Biochemist: The target is a bacterial DUF2004 domain-containing protein: MAKYGVILKLSYKGKAIEEADVPIIVDALDLEEVLRTLEEDREIQIELEDFASQNYGELEFDAWKPIKIFQFILTEDGDIDEDNEPNVVWEV

The starting design is a 67-residue minibinder: SESLAEKILNEGVEELKEILGANEKMVREFKKLFDIFLRMLDVDDDDEEELEKLVKFFFFNMKRMLR

Folding the sequences together gives this model.
Amino acid sequence: MAKYGVILKLSYKGKAIEEADVPIIVDALDLEEVLRTLEEDREIQIELEDFASQNYGELEFDAWKPIKIFQFILTEDGDIDEDNEPNVVWEV
Amino acid sequence: SESLAEKILNEGVEELKEILGANEKMVREFKKLFDIFLRMLDVDDDDEEELEKLVKFFFFNMKRMLR
Repeated sequence: MAKYGVILKLSYKGKAIEEADVPIIVDALDLEEVLRTLEEDREIQIELEDFASQNYGELEFDAWKPIKIFQFILTEDGDIDEDNEPNVVWEV
Repeated sequence: SESLAEKILNEGVEELKEILGANEKMVREFKKLFDIFLRMLDVDDDDEEELEKLVKFFFFNMKRMLR
């Protein structure tokens, strides 16, 4: 089990298209599970919809997509290693 | 003195300790995650509105990690 960071780009449309980048943390075995979790985890879906509604309610929420996925580096004790850059495993 | 990002994050972290029972070690780990994300997103240190949005999402992430 590894810890992944995901940057999602939210988009919504009206007269102008607006976008926002938001962070999601996912614990998963591999990248395939990360992508599946983003599509299937109900708590994540509800939060994305609530965030879009609260911040961009006059514009119609359109979509989200991952734009970068990285794996956090952990120390031997399982703590976050902030001295080493995370491994980018997927990027648009 | 602390940065704007640190101030906004610390306000949310105190709420997490009271509501979710996060201990000091968990708080330190969450701050590391937040710092890493700020670097990955290349967020402007002075953009208070953007920082507040990111901290709200980190609150959601921290709740998920504590359950």

How does it sit?

Structural biologist: Its second helix lays L33, I36, F37 and M40 on a hydrophobic patch around target I25, F70 and F72, flanked by salt bridges to target D79 and E85. Its third helix runs from target P23 to the helix bearing E47 and F51. All structures and outcomes here come from a model, so they are plausible but untested.

Biochemist: Binder L41 touches target I7, and binder N61 hydrogen-bonds to the backbone of target P23 and I25. Does L41I with N61Y make binding less effective?

Structural biologist: Yes, less effective in the prediction. I41 keeps its contact, but Y61 merely leans on target I25. Losing the backbone bonds may be the cost.

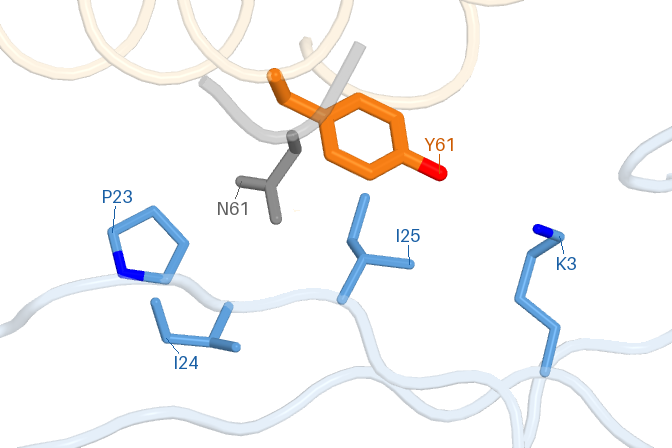
N61Y near target P23, I24 and I25, with the old side chain gray, the new one orange and target residues blue. The close-ups each come from a single predicted structure, whose polar contacts are dashed; the text follows the consensus of the predictions, so the two can differ.

Biochemist: Next, L41M with K56Q, where K56 has no steady partner. Enhancing, neutral or detrimental?

Structural biologist: Predicted to be enhancing, so this mutant becomes the incumbent. The longer, flexible M41 reaches beyond target I7 to D21, V22 and P23, while Q56 hydrogen-bonds to target Q54. Either could explain the gain.

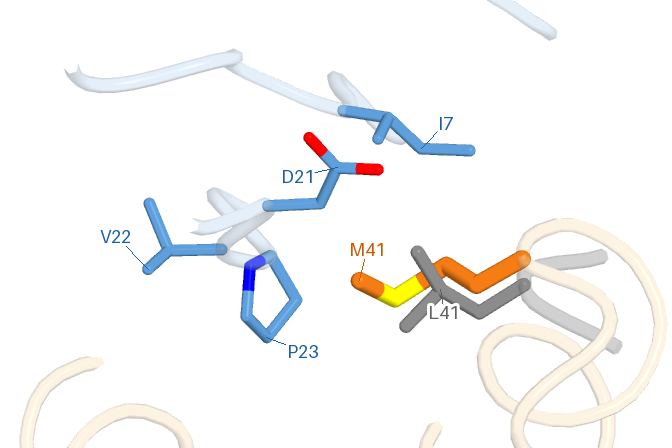
L41M beside target I7, D21, V22 and P23.

Biochemist: L33 sits against target I25, F72 and I80, D35 near target E82, and F60 on target E43, I44 and E47; R67 pairs with that E43. Is L33F, D35R, F60A and R67Q a stronger binder than the incumbent?

Structural biologist: No, computed to be weaker. F33 adds target K3 and R35 bridges to target E82, but A60 and Q67 lose touch with the target. No single mutation can be blamed.

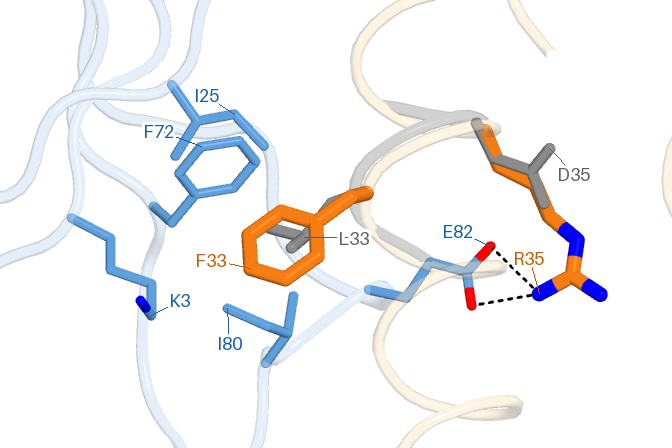
L33F and D35R with target K3, I25, F72, I80 and E82.

Biochemist: Back to N61 and its backbone bonds. Good or bad for binding: N61S alone?

Structural biologist: Neither, as modelled, and the incumbent stays. Serine still hydrogen-bonds to the backbone of target I25. That bond, which tyrosine lacked, may be what matters here.

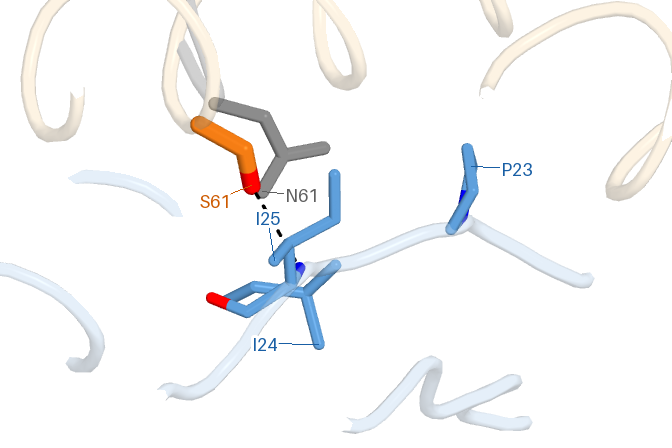
N61S beside target P23, I24 and I25.

Biochemist: E29 lies by target D79 and bonds to target I80's backbone. F37 nestles among target G5, I7, P23, I25, F70 and F72. If I introduce E29I and F37Y, does binding go down?

Structural biologist: Yes, the predicted drop is large. I29 loses the hydrogen bond. Y37 bonds to the backbone of target V6 and I24 but gives up G5, I25 and F72. The pocket probably accommodates a hydroxyl poorly, though that mutation isn't isolated.

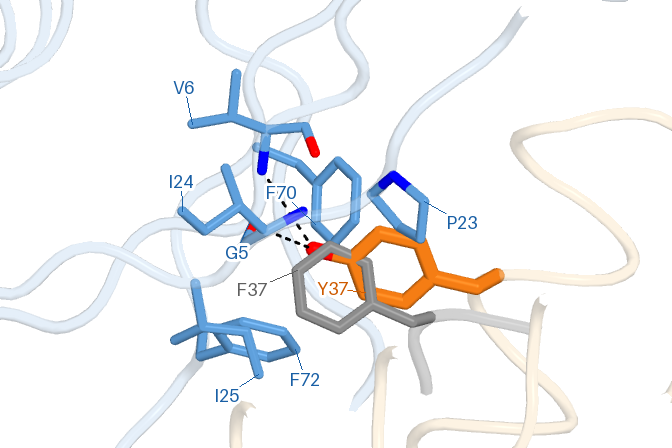
F37Y among target G5, V6, P23, I24, I25, F70 and F72.

Biochemist: M40 touches target K68 and F70, L54 grazes target P23, and F57 spans target V22 to I24, E47, L48 and F51. What affinity change is expected for E29V, M40P, L54K and F57L?

Structural biologist: A large predicted decrease. The model cannot place this binder reliably, so there are no contacts to interpret. Proline may disrupt the second helix, but that is conjecture.

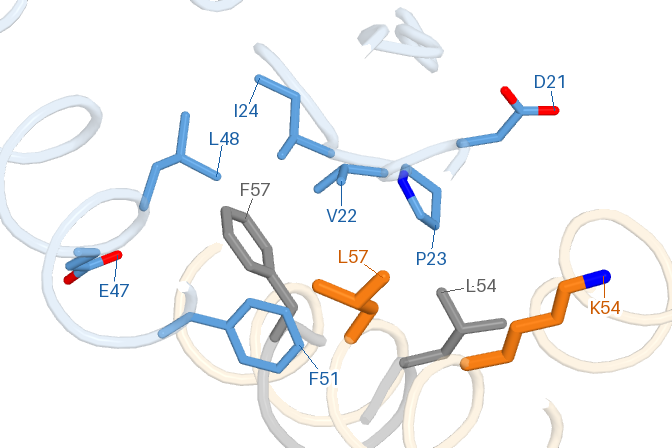
F57L and L54K with target D21 to I24, E47, L48 and F51.

Biochemist: I36 rests on target F70, F72 and P86. Does I36K, together with E29V, make the binder less effective?

Structural biologist: Yes, according to the model. K36 loses target F70 and brings a charge onto hydrophobic surface. V29 cannot bond to target I80, and binder K32 loses its bond there too. Both mutations could contribute.

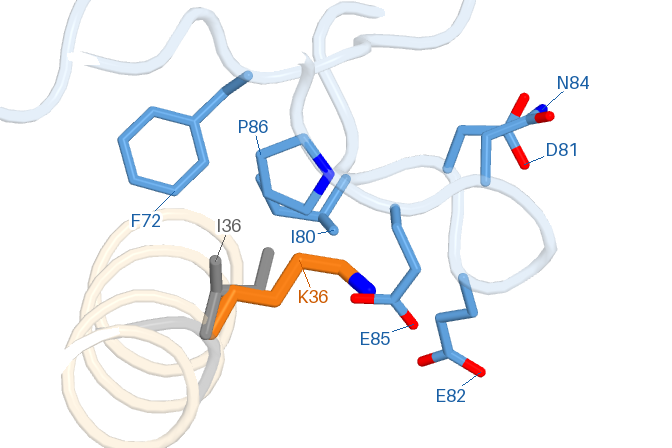
I36K near target F72, I80, E82 and P86.

Biochemist: How would you classify L33E with M41E, replacing the side chains on target F72 and I7, respectively?

Structural biologist: Detrimental, by prediction. E33 gains a salt bridge to target K3 but remains among hydrophobic residues, while E41 loses target V22 and P23 and faces the like-charged D21. Partly burying carboxylates probably costs more than the bridge repays.

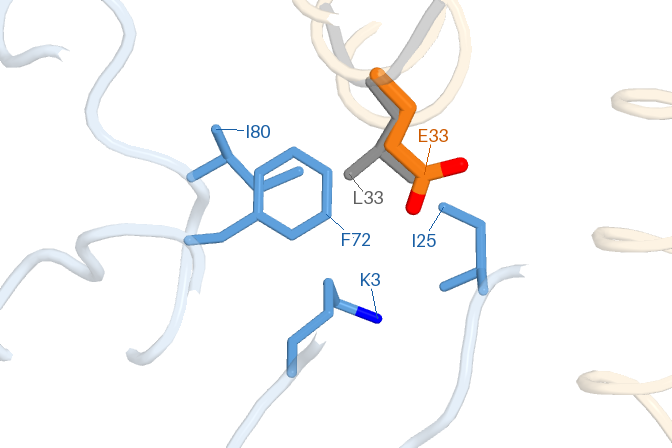
L33E with target K3, I25, F72 and I80.

Biochemist: L33 and M65 both touch target I25. Is the L33Y, M65K mutant stronger than the incumbent?

Structural biologist: No, predicted weaker. Y33 keeps leucine's partners and adds target K3. K65 leaves target I25 and sits near that same K3, where repulsion is plausible. Binder K25 also loses its bridge to target D79.

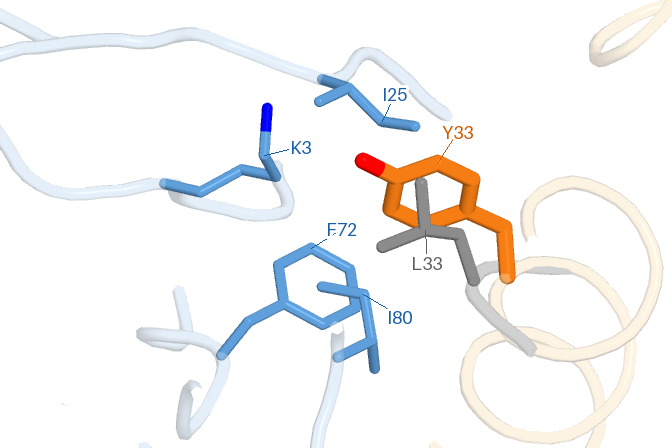
L33Y with target K3, I25, F72 and I80.

Biochemist: Now L33A, M40Q, F60G and M65L, at the positions resting on target F72, F70, I44 and I25, respectively. Good or bad?

Structural biologist: Good in the model, and this is the new incumbent. Q40 keeps target F70, adds P86 and makes a side-chain hydrogen bond to K68. L65 holds target I25, and binder R64 switches its salt bridging to target E47. A33 and G60 touch less than their predecessors, so bulk there seems dispensable, although the credit can't be divided.

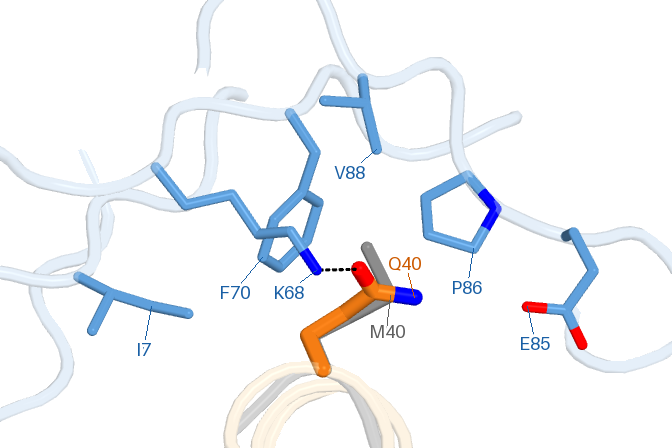
M40Q near target K68, F70, E85 and P86.

Biochemist: F30 and L65 now both contact target I25. If I introduce F30D and L65W, does binding go down?

Structural biologist: Yes, it is predicted to fall sharply. D30 has no steady contact, and W65 lies on target I24, I44 and E47 instead. Binder N61 loses its bond to target P23. Uncovering target I25 may hurt, as may putting aspartate in a helix.

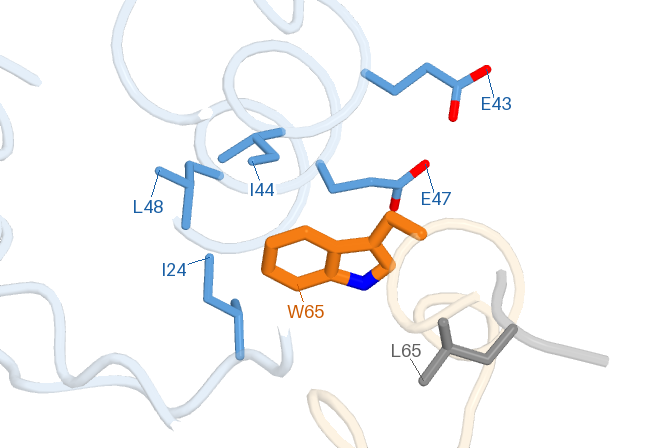
L65W with target I24, E43, I44, E47 and L48, the old binder laid onto the new pose.

Biochemist: D35 still faces the like-charged target E82, and F57 began with broad contacts from target V22 to F51. What is the expected affinity change for D35R with F57A?

Structural biologist: A predicted increase, giving a new incumbent. R35 turns repulsion into a salt bridge, and binder I36 now touches target E82 too. A57 retains only target F51, so the ring seems unnecessary. The bridge is an appealing explanation, but D35R also appeared in a losing mutant and is never isolated.

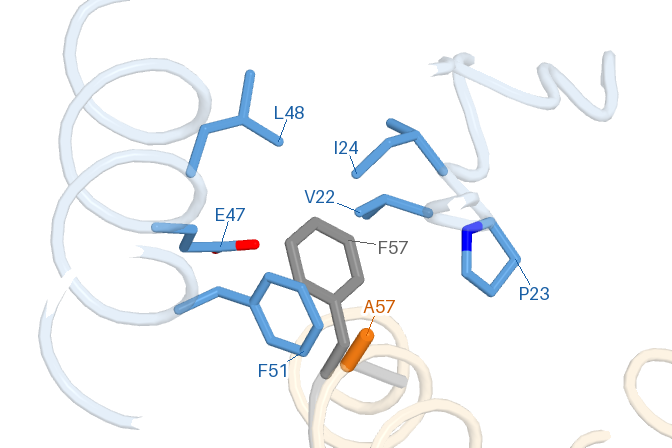
F57A with target V22, P23, I24, E47, L48 and F51.

Biochemist: I36 covers target F70, F72, E82 and P86. R64 bonds to target I25's backbone and pairs with target E47. Does I36N with R64K make binding less effective?

Structural biologist: Yes, much less in the prediction, and the binder shifts position. N36 puts a polar amide against aromatic rings, while K64 only brushes target I44 and E47. Lysine keeps the charge but apparently cannot reproduce arginine's hydrogen bonding.

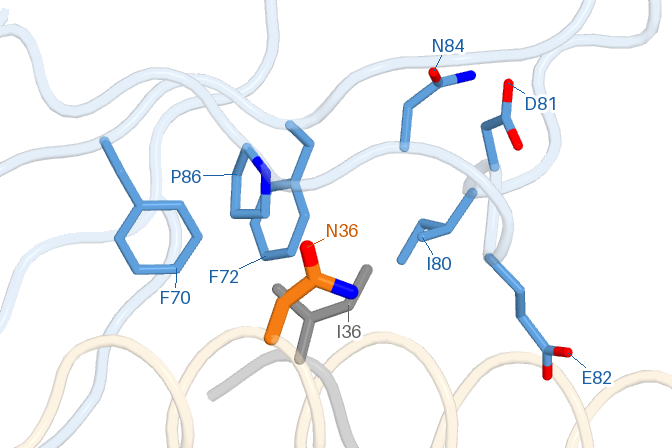
I36N near target F70, F72, E82 and P86.

Biochemist: E29 still bonds to target I80, and Q56 now touches target F51 and bonds to Q54 and N55. Is E29H with Q56M enhancing, neutral or detrimental?

Structural biologist: Modelled as detrimental. H29 hydrogen-bonds to target D79, but both it and binder K32 lose target I80's backbone. M56 only skims target Q54. Those lost bonds probably outweigh any relief of charge repulsion.

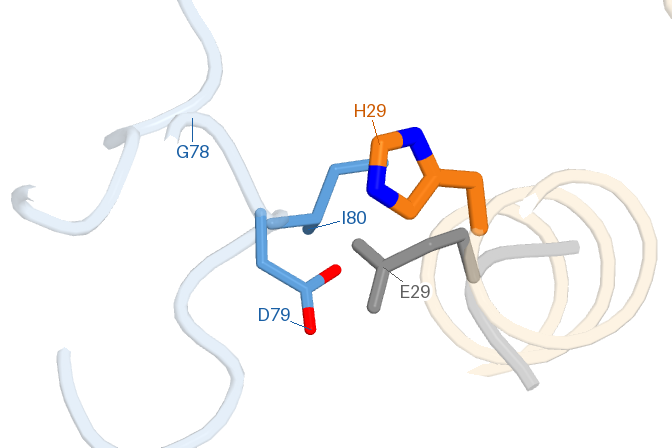
E29H beside target G78, D79 and I80.

Biochemist: V43 is in a binder loop with no steady target contact. Is V43I with Q56P, at that same glutamine, stronger than the incumbent?

Structural biologist: No, expected to be weaker. Neither new residue holds a contact, and binder K53 slips off target F51. Proline removes the glutamine's hydrogen bonds and may distort the third helix.

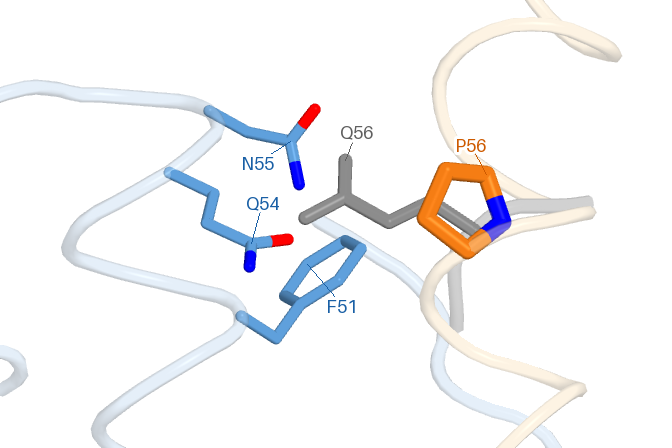
Q56P near target F51, Q54 and N55.

Biochemist: F58 rests against target P23. Good or bad: F58L?

Structural biologist: Good, as predicted, and it becomes the incumbent. L58 keeps target P23, binder A57 now reaches it too, and binder R39 bridges to target E85, though A33 loses target F72. The smaller side chain may let the helices settle more snugly.

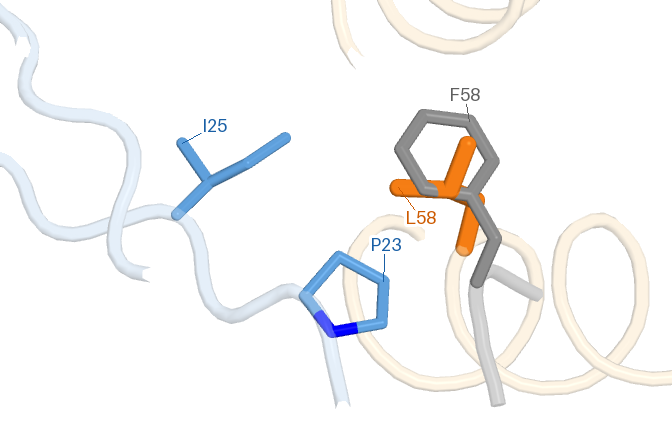
F58L beside target P23 and I25.

Biochemist: Which design is best overall?

Structural biologist: That last mutant, carrying L33A, D35R, M40Q, L41M, K56Q, F57A, F58L, F60G and M65L. It is predicted to bind far better than the start, with a confidently modelled interface: SESLAEKILNEGVEELKEILGANEKMVREFKKAFRIFLRQMDVDDDDEEELEKLVQALFGNMKRLLR

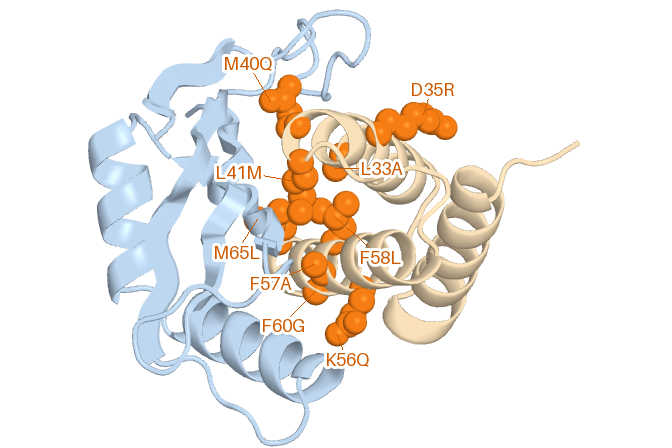
The final complex, target pale blue and binder pale orange, with side chains that differ from the start as orange spheres.

Biochemist: So what does this target want from a binder?

Structural biologist: The predictions favor a hydrophobic center: binder F37 in the pocket between target P23 and F70, I36 over target F70 and F72, M41 reaching target I7 and P23, and leucines at binder 58 and 65 on target P23 and I25.

Around it, they favor hydrogen bonds: binder E29 and K32 to target I80, Q40 to target K68, Q56 to target Q54 and N55, and R64 plus asparagine or serine at 61 to target I25's backbone. Binder K25, R35, R39 and R64 complement the target's acidic D79, E82, E85 and E47. Small residues suffice at binder 33, 57 and 60.

They disfavor polar or charged replacements at binder 36, 37 and 41, lysine or tryptophan at 65, helical prolines, and giving up the backbone bonds made by 29, 61 and 64. Most mutations came in groups, so these preferences are inferences.